Side-chain replacements in a minibinder against a metal-binding protein

The target is a metal-binding protein from Pseudomonadota.

Target sequence: MSRNRLIKCLSGGLLAAYSLSALAAPTIDVHSDPNCGCCSDWVAHLEEAGFDVNHHRDGDVRAIKMANGVSPELASCHTALVDGYVIEGHVPASDIKRLLEERPDVVGLTVPGMPHGSPGMETGRVDDYAVLSWTRNDSPPAIFSEYTQ

Starting binder sequence: QLTIEELREEIKEYFGYEPEKVFEDENYVIFRVEKDNGTVVYVVFSRKEGKSYNSYMAYYVPEGFTDEEAVEYILEQLYFSESR

In silico complex, binder last:
């Protein structure tokens, strides 16, 4: 390689830019009622895990659930959207990371209700709970993760 | 503005079973739905200050709870969230 060549001769000039952007964690859009304190605590849990979060406190949460396929039997206090998936309720950040790595053919993950000991529900008591996945068909929800004592 | 009767009809239409209202106060209404397979779901509607009911949750309680015990269990979690 002589000085007279551009950077291309160490394959520099014609290399596709191999500097892919570092795979930043995708942004999570969280929808809740304005006075949901456990929702804010869950958002903090996600931020500690490295997610960027936009927390929307002024939307019609019921309409957002309906538009995103969160049926009444799967619902929790907040509904989040990330990279084409729905995250319903107090889902641990580790399960969201696994979902985004594995990319199963599901609508999303849910933790129905607000179980004691789930992220954002650190009440001093810990109950067993599961993270469920669901699809748009009539198949029953499947267990994605279990949290047992 | 959704009324409690409109919420009841929405639950009935979704589940295909007649819901029973088991609790109501200024912030919440709770309906019980029992499916043919014996599964019981408690559907909780909440409202924002000055708005109609616009949020809902599903609760599944430990086996053998009465409706009174289920309501207490659910309200404990709702009140914790409010206190935050």
């Amino acid at each position: 390689m002589s000085r007279n060549r551009l950077i291309k001769c160490l394959s520099g000039g014609l290399l596709a830019a191999y500097s892919l952007s570092a795979l930043a964690a995708p942004t999570i859009d969280v929808h809740s009622d304005p006075n949901c304190g456990c929702c804010s605590d869950w958002v903090a849990h996600l931020e500690e895990a490295g997610f960027d979060v936009n927390h929307h406190r002024d939307g019609d949460v019921r309409a957002i659930k309906m538009a995103n396929g969160v049926s009444p039997e799967l619902a929790s206090c907040h509904t989040a959207l990330v990279d084409g998936y729905v995250i319903e309720g107090h889902v641990p950040a580790s399960d969201i990371k696994r979902l985004l790595e594995e990319r199963p053919d599901v609508v999303g993950l849910t933790v129905p209700g607000m179980p004691h000991g789930s992220p954002g529900m650190e009440t001093g008591r810990v109950d067993d709970y599961a993270v469920l996945s669901w699809t748009r068909n009539d198949s029953p929800p499947a267990i994605f993760s279990e949290y047992t004592q | 503005q959704l009324t409690i009767e409109e919420l009841r009809e929405e639950i009935k239409e979704y589940f295909g079973y007649e819901p029973e209202k088991v609790f109501e106060d200024e912030n919440y209404v709770i309906f019980r739905v029992e499916k043919d397979n014996g599964t019981v779901v408690y559907v909780v509607f909440s409202r924002k200050e000055g708005k109609s009911y616009n949020s809902y949750m599903a609760y599944y309680v430990p086996e053998g709870f009465t409706d009174e015990e289920a309501v207490e269990y659910i309200l404990e979690q709702l009140y914790f969230s409010e206190s935050r």

All structures and binding outcomes here are computational predictions, and none has been measured.

1. What happens with tyrosine in place of the binder's Phe80, a helix residue resting on the target's Met121 and Thr123? Predicted affinity is about the same, so the starting design remains the running best. Tyrosine keeps those contacts and adds a hydrogen bond to the backbone of target Glu122, which may only repay the cost of taking its hydroxyl away from water.

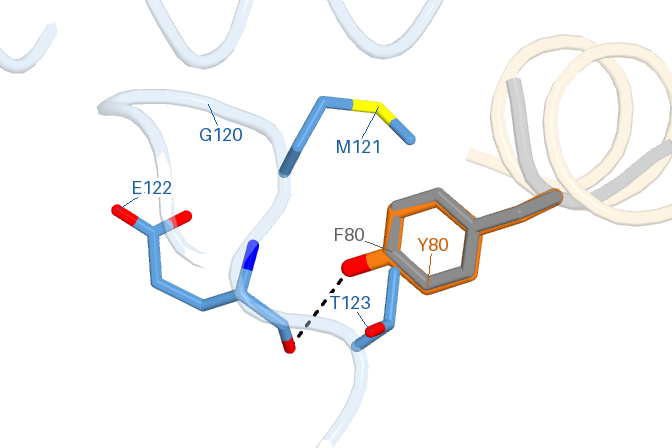
Tyrosine in place of Phe80 near target Met121, Glu122 and Thr123, with the old side chain gray, the new one orange and target residues blue. In every panel, a dashed line is a polar contact in that particular model; the text goes by what most predictions agree on, which may be fewer bonds.

2. The binder's Tyr73, in the same helix, hydrogen-bonds to target Asp127; how does arginine fare in its place? The modelled interaction gets weaker, and the candidate is dropped. Arginine forms a salt bridge with Asp127 but also approaches the target's Arg125, so repulsion between like charges probably offsets the attraction.

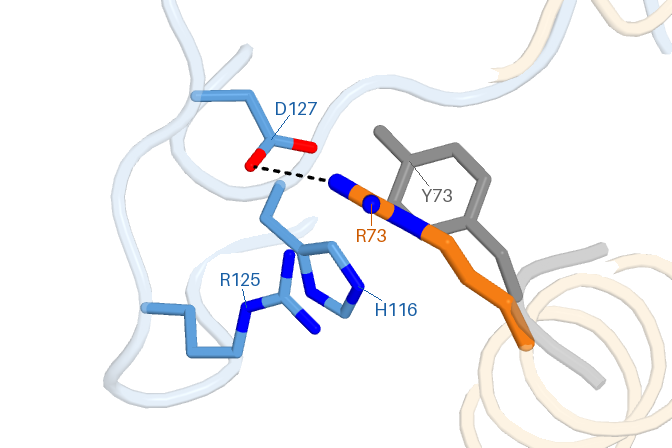
Arginine in place of Tyr73, with target His116, Arg125 and Asp127.

3. Suppose the binder takes tyrosine in place of Phe80 together with phenylalanine in place of Ser81, which touches target Cys38 and Met114 and shares a backbone hydrogen bond with Gly37? The pair is predicted to weaken binding and is set aside. Phe81 reaches target Cys38, Met121 and Thr123 but loses the bond to Gly37, while Tyr80 retains only Thr123. Since Tyr80 alone is neutral, crowding by the added ring is the likely cause.

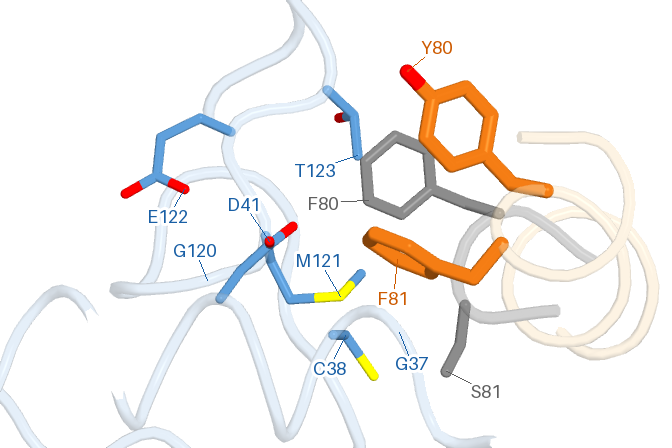
Phenylalanine in place of Ser81 and tyrosine in place of Phe80, with target Gly37, Cys38, Met121 and Thr123.

4. The binder ends in Arg84, which lies against target Gly37 and forms a salt bridge with Asp41; what does glutamine do in its place? Predicted affinity hardly moves, and arginine stays. Glutamine still touches Gly37 and hydrogen-bonds to Asp41, suggesting that the charge is dispensable.

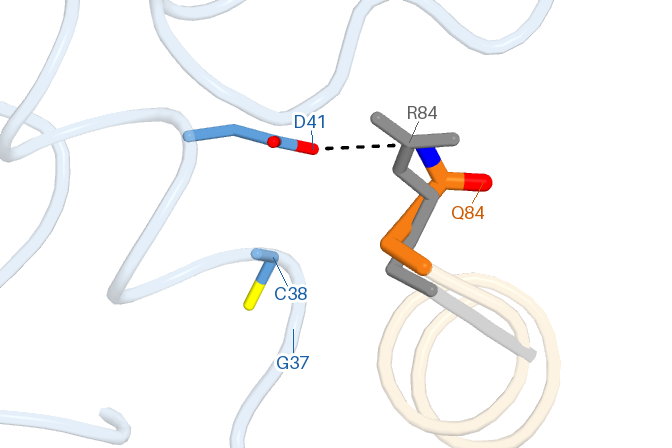
Glutamine in place of Arg84, with target Gly37, Cys38 and Asp41.

5. And isoleucine in place of that same Arg84, the binder's partner for target Asp41? The modelled interaction is again about level, so nothing is carried forward. Isoleucine sits against target Gly37 and Cys38 with no bond to Asp41. A salt bridge at a flexible chain end seems to be worth little.

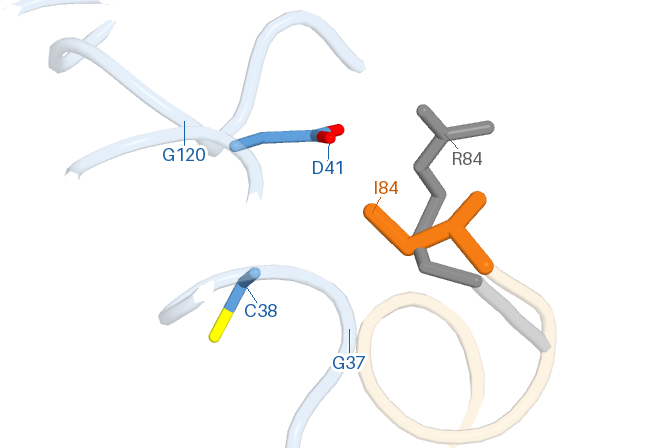
Isoleucine in place of Arg84, with target Gly37, Cys38 and Asp41.

6. What about isoleucine in place of the binder's Tyr73, the hydrogen-bond partner of target Asp127? Predicted affinity is lower, and tyrosine stays. Isoleucine finds no lasting contact with the target. Taken with the arginine result, this suggests a need for a long, uncharged side chain with a polar tip.

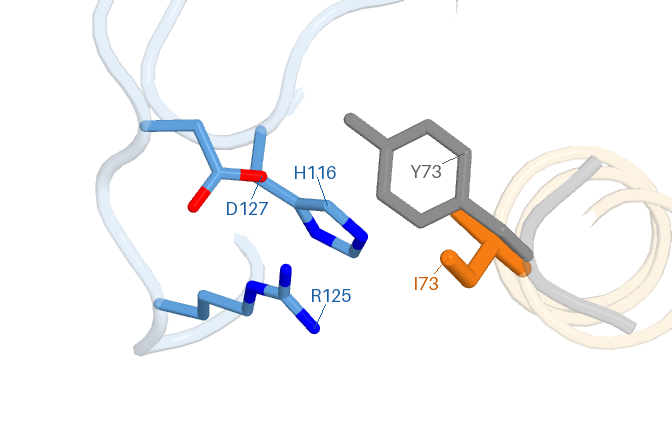
Isoleucine in place of Tyr73, with target His116, Arg125 and Asp127.

7. Tyr56, on a binder strand, nestles among target Arg62, Lys65, Pro72 and Ala75 and hydrogen-bonds to the backbone of Val70; what follows from tryptophan in its place? It is predicted to weaken binding and is not kept. Tryptophan holds only Arg62 and Pro72, and the binder's Tyr14 and Ser81 lose hydrogen bonds too. The larger ring probably fits poorly and shifts the binder.

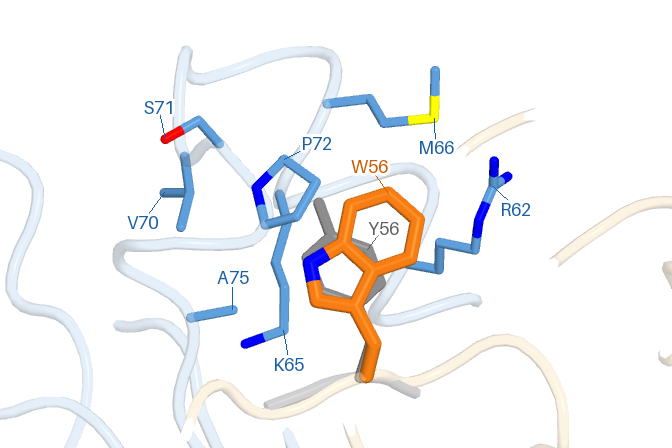
Tryptophan in place of Tyr56, with target Arg62, Lys65, Val70, Pro72 and Ala75.

8. How does lysine in place of the binder's Tyr56 fare among those same target residues? The modelled interaction gets far weaker, leaving the running best unchanged. Lysine merely grazes the pocket. It likely lacks the shape to fill it, and it brings a positive charge near target Arg62 and Lys65.

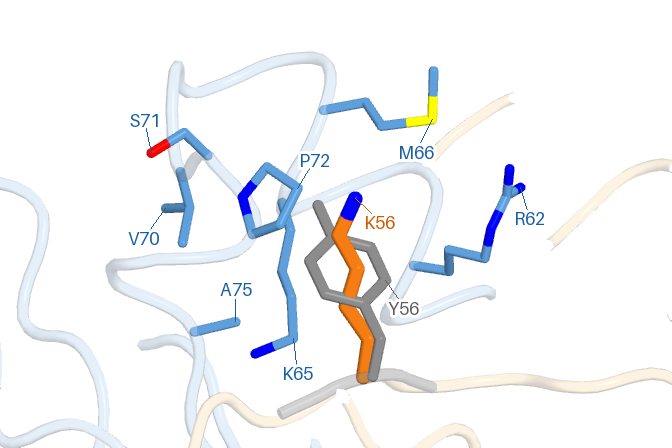
Lysine in place of Tyr56, with target Arg62, Lys65, Val70, Pro72 and Ala75.

9. The binder's loop residue Lys48 touches target Pro34; what comes of tyrosine in its place? Predicted affinity is higher, and this candidate becomes the running best. Tyrosine covers both Pro34 and Asn35, while the binder's Asn54 gains a hydrogen bond to target Asp33 and its Met57 reaches target Ala75. A flat ring plausibly settles against proline better than a flexible, charged chain does.

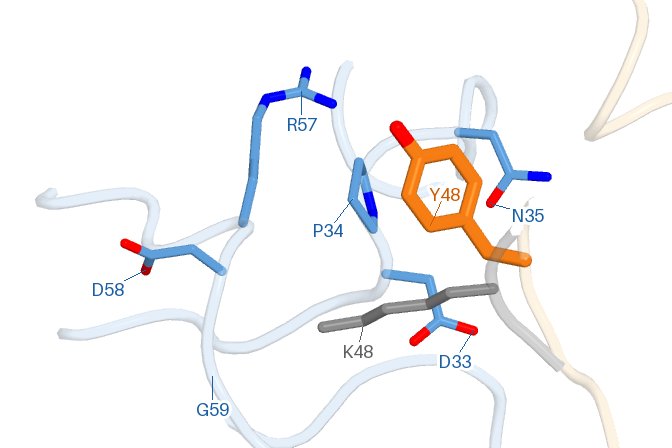
Tyrosine in place of Lys48, with target Asp33, Pro34 and Asn35.

10. What of asparagine in place of Ser55, a binder strand residue touching target Val61? It is predicted to strengthen binding and joins Tyr48 in the running best. Asparagine keeps Val61 and hydrogen-bonds to the backbone of target Cys77, although the binder's Met57 lets go of target Ala75 and Met114. The amide apparently reaches a partner that the shorter serine cannot.

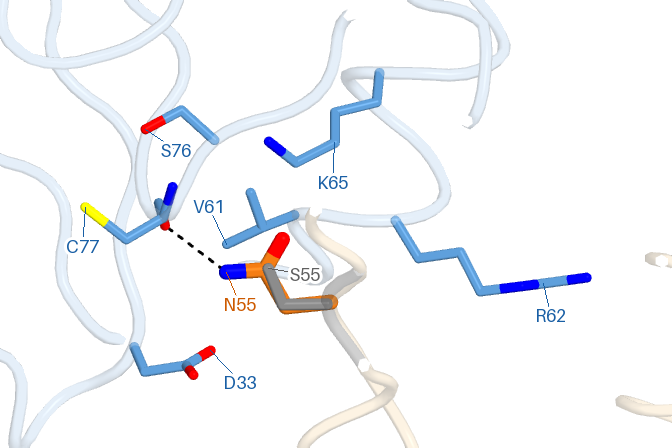
Asparagine in place of Ser55, with target Val61, Lys65 and Cys77.

11. The binder's Asn54 hydrogen-bonds to target Asp33 and pairs through its backbone with Val61 and Arg62; what happens with phenylalanine in its place? The modelled interaction gets weaker, so asparagine stays. Phenylalanine only brushes target Asp60 and Arg62, and the binder's Ile11 and Tyr14 lose links to target Pro72 and Glu73, respectively. These uncompensated losses may account for the decline.

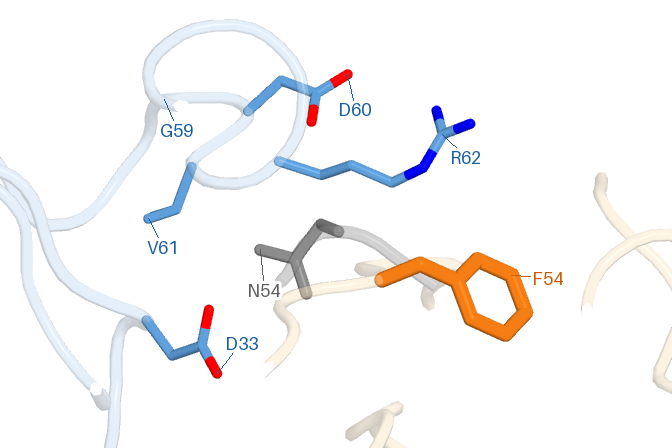
Phenylalanine in place of Asn54, with target Asp33, Asp60, Val61 and Arg62.

12. Now take leucine in place of the binder's Asn55, which touches target Val61 and bonds to the Cys77 backbone: what results? Predicted affinity is lower, and the replacement is discarded. Leucine lies against target Asp33 and Cys77 without the hydrogen bond, and the binder's Asn54 loses its backbone bond to Val61. The two side chains are similar in size, so polarity probably matters here.

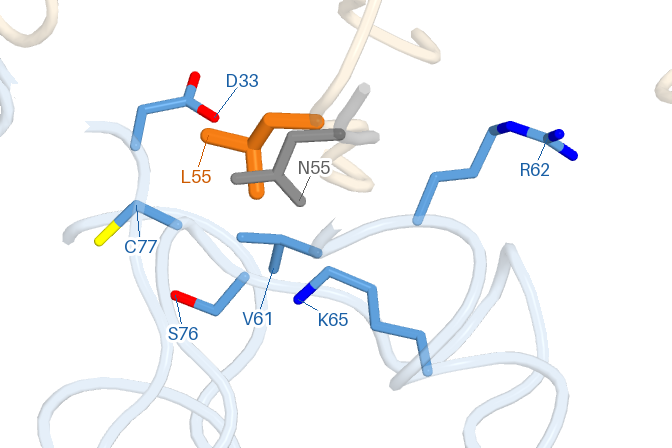
Leucine in place of Asn55, with target Asp33, Val61 and Cys77.

13. What if the binder has tyrosine in place of Asn55, the partner of target Val61 and Cys77, and valine in place of Ser46, which hydrogen-bonds to target Asp33? Together they are predicted to weaken binding, and neither is kept. Tyrosine spreads over target Asp33, Val61, Arg62, Lys65 and Cys77 but makes no hydrogen bond to Cys77, while valine has no steady partner. Lost polar bonds may outweigh the broader packing, though the blame cannot be divided.

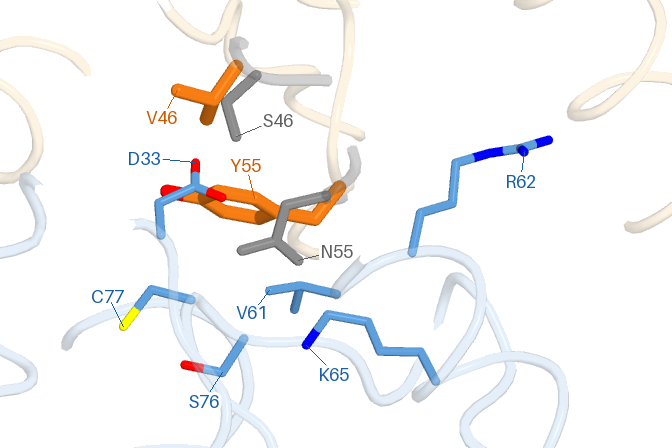
Tyrosine in place of Asn55 and valine in place of Ser46, with target Asp33, Val61, Arg62, Lys65 and Cys77.

14. How does the binder respond to tryptophan in place of Asn54, which bonds to target Asp33, Val61 and Arg62? Predicted affinity is about unchanged, and the running best stands. Tryptophan scarcely meets Arg62, but the binder's Tyr53 and Asn55 pick up hydrogen bonds to Asp33. That may be the compensation phenylalanine lacks, though the contacts do not explain why the two rings differ.

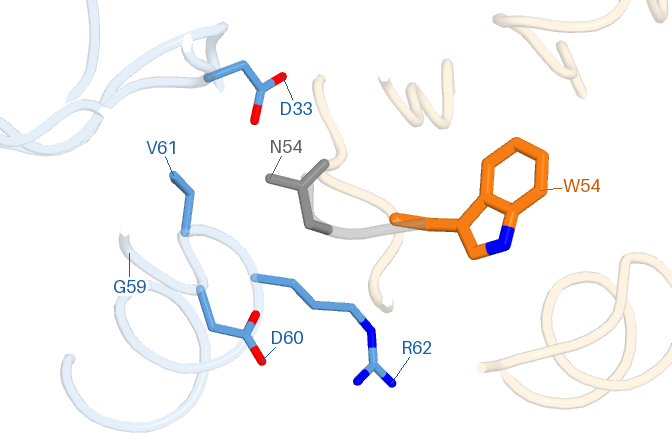
Tryptophan in place of Asn54, with target Asp33, Asp60, Val61 and Arg62.

15. What comes of phenylalanine in place of the binder's Tyr59, which rests on target Gly113, along with tyrosine in place of its Phe80, beside target Met121 and Thr123? The modelled interaction gets stronger, and both enter the running best. Phe59 adds target Met114, and Tyr80 bonds to the backbone of target Glu122. The binder's Asn55 and Tyr56 also gain target Lys65 and Met66, respectively. A nonpolar ring may suit Met114, but Phe59 is never tried alone and Tyr80 is neutral only in an earlier setting, so the credit belongs to the pair.

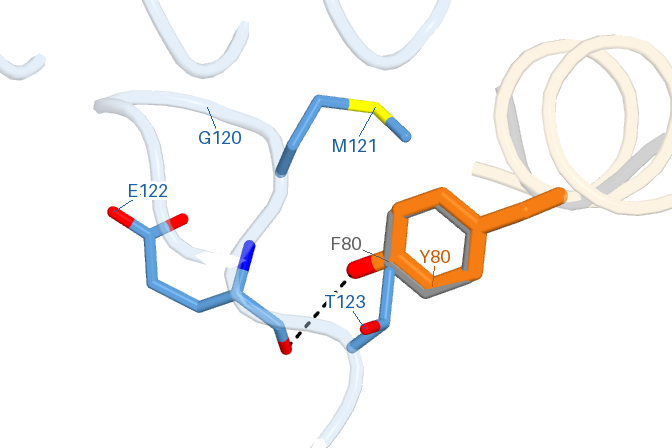
Tyrosine in place of Phe80, with target Met121, Glu122 and Thr123.

16. The binder's Tyr14 touches target Pro72 and hydrogen-bonds to Ser71 and Glu73, while its Leu78 touches target Met114; what happens with histidine in place of Tyr14 and isoleucine in place of Leu78? Predicted affinity stays about level, and neither is adopted. Histidine keeps Pro72 and Glu73, isoleucine only skims Met114, and the binder's Lys35 loses its salt bridge to Glu73. New contacts from binder Val43 to Pro72 and binder Met57 to Met114 may balance these losses.

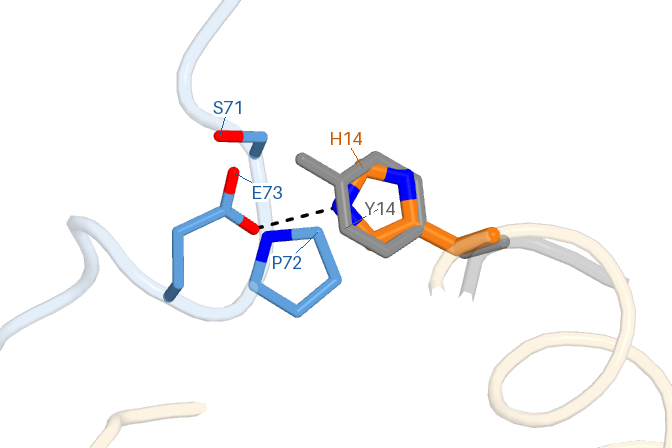
Histidine in place of Tyr14, with target Ser71, Pro72 and Glu73.

17. What does tryptophan do in place of Tyr53, a binder loop residue that hardly reaches target Arg62? The modelled interaction is much the same, so tyrosine stays. Tryptophan is equally peripheral, which probably explains the indifference, although the binder's Asn54 loses its bond to target Asp33.

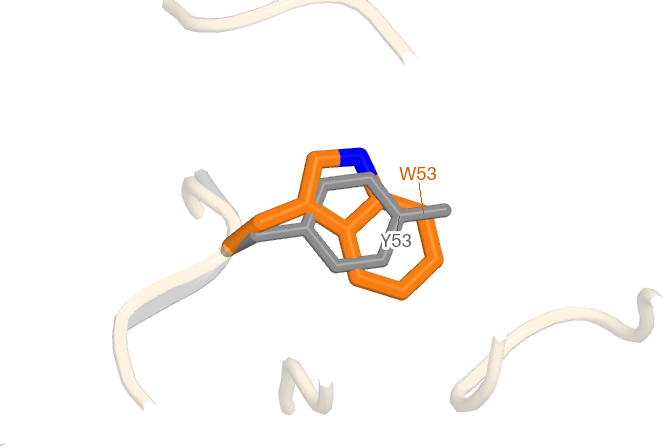
Tryptophan in place of Tyr53, with no target residue near enough to be drawn.

The overall best is candidate 15, carrying Tyr48, Asn55, Phe59 and Tyr80. Its interface is modelled with confidence, and it is predicted to bind far more strongly than the starting design.

Final binder sequence: QLTIEELREEIKEYFGYEPEKVFEDENYVIFRVEKDNGTVVYVVFSRYEGKSYNNYMAFYVPEGFTDEEAVEYILEQLYYSESR

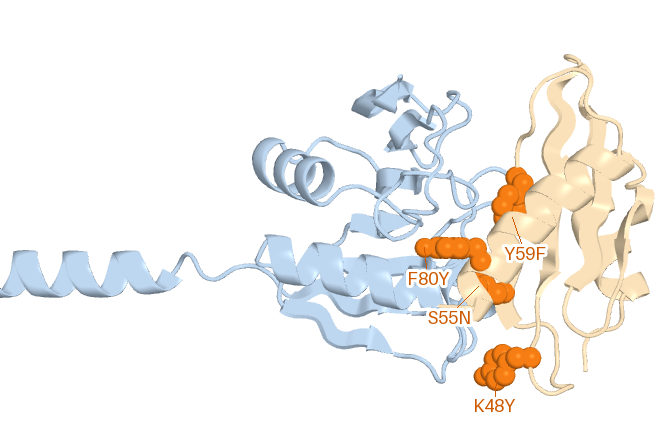
The final complex, with the target pale blue, the binder pale orange and side chains that differ from the start as orange spheres.

What does this target want from a binder? The predictions favor a strand held by backbone hydrogen bonds, from binder position 54 to target Val61 and Arg62 and from position 58 to target Ala75 and Gly113. Along it, they favor tyrosine at 56, filling the pocket by target Lys65 and Pro72, and a compact amide at 55, reaching the backbone of target Cys77.

Around that strand, they favor an aromatic ring at binder position 48 against target Pro34, tyrosine at 73 for target Asp127, and phenylalanine at 59 paired with tyrosine at 80, beside target Met114 and Met121. Binder position 81 seems best kept small, while 53 and 84 tolerate the replacements tried.

The predictions argue against positive charge at binder positions 56 and 73, where the target has basic residues nearby, and against a bulkier ring at 56. They also discourage nonpolar replacements that give up the hydrogen bonds at 55 and 73, or phenylalanine at 54.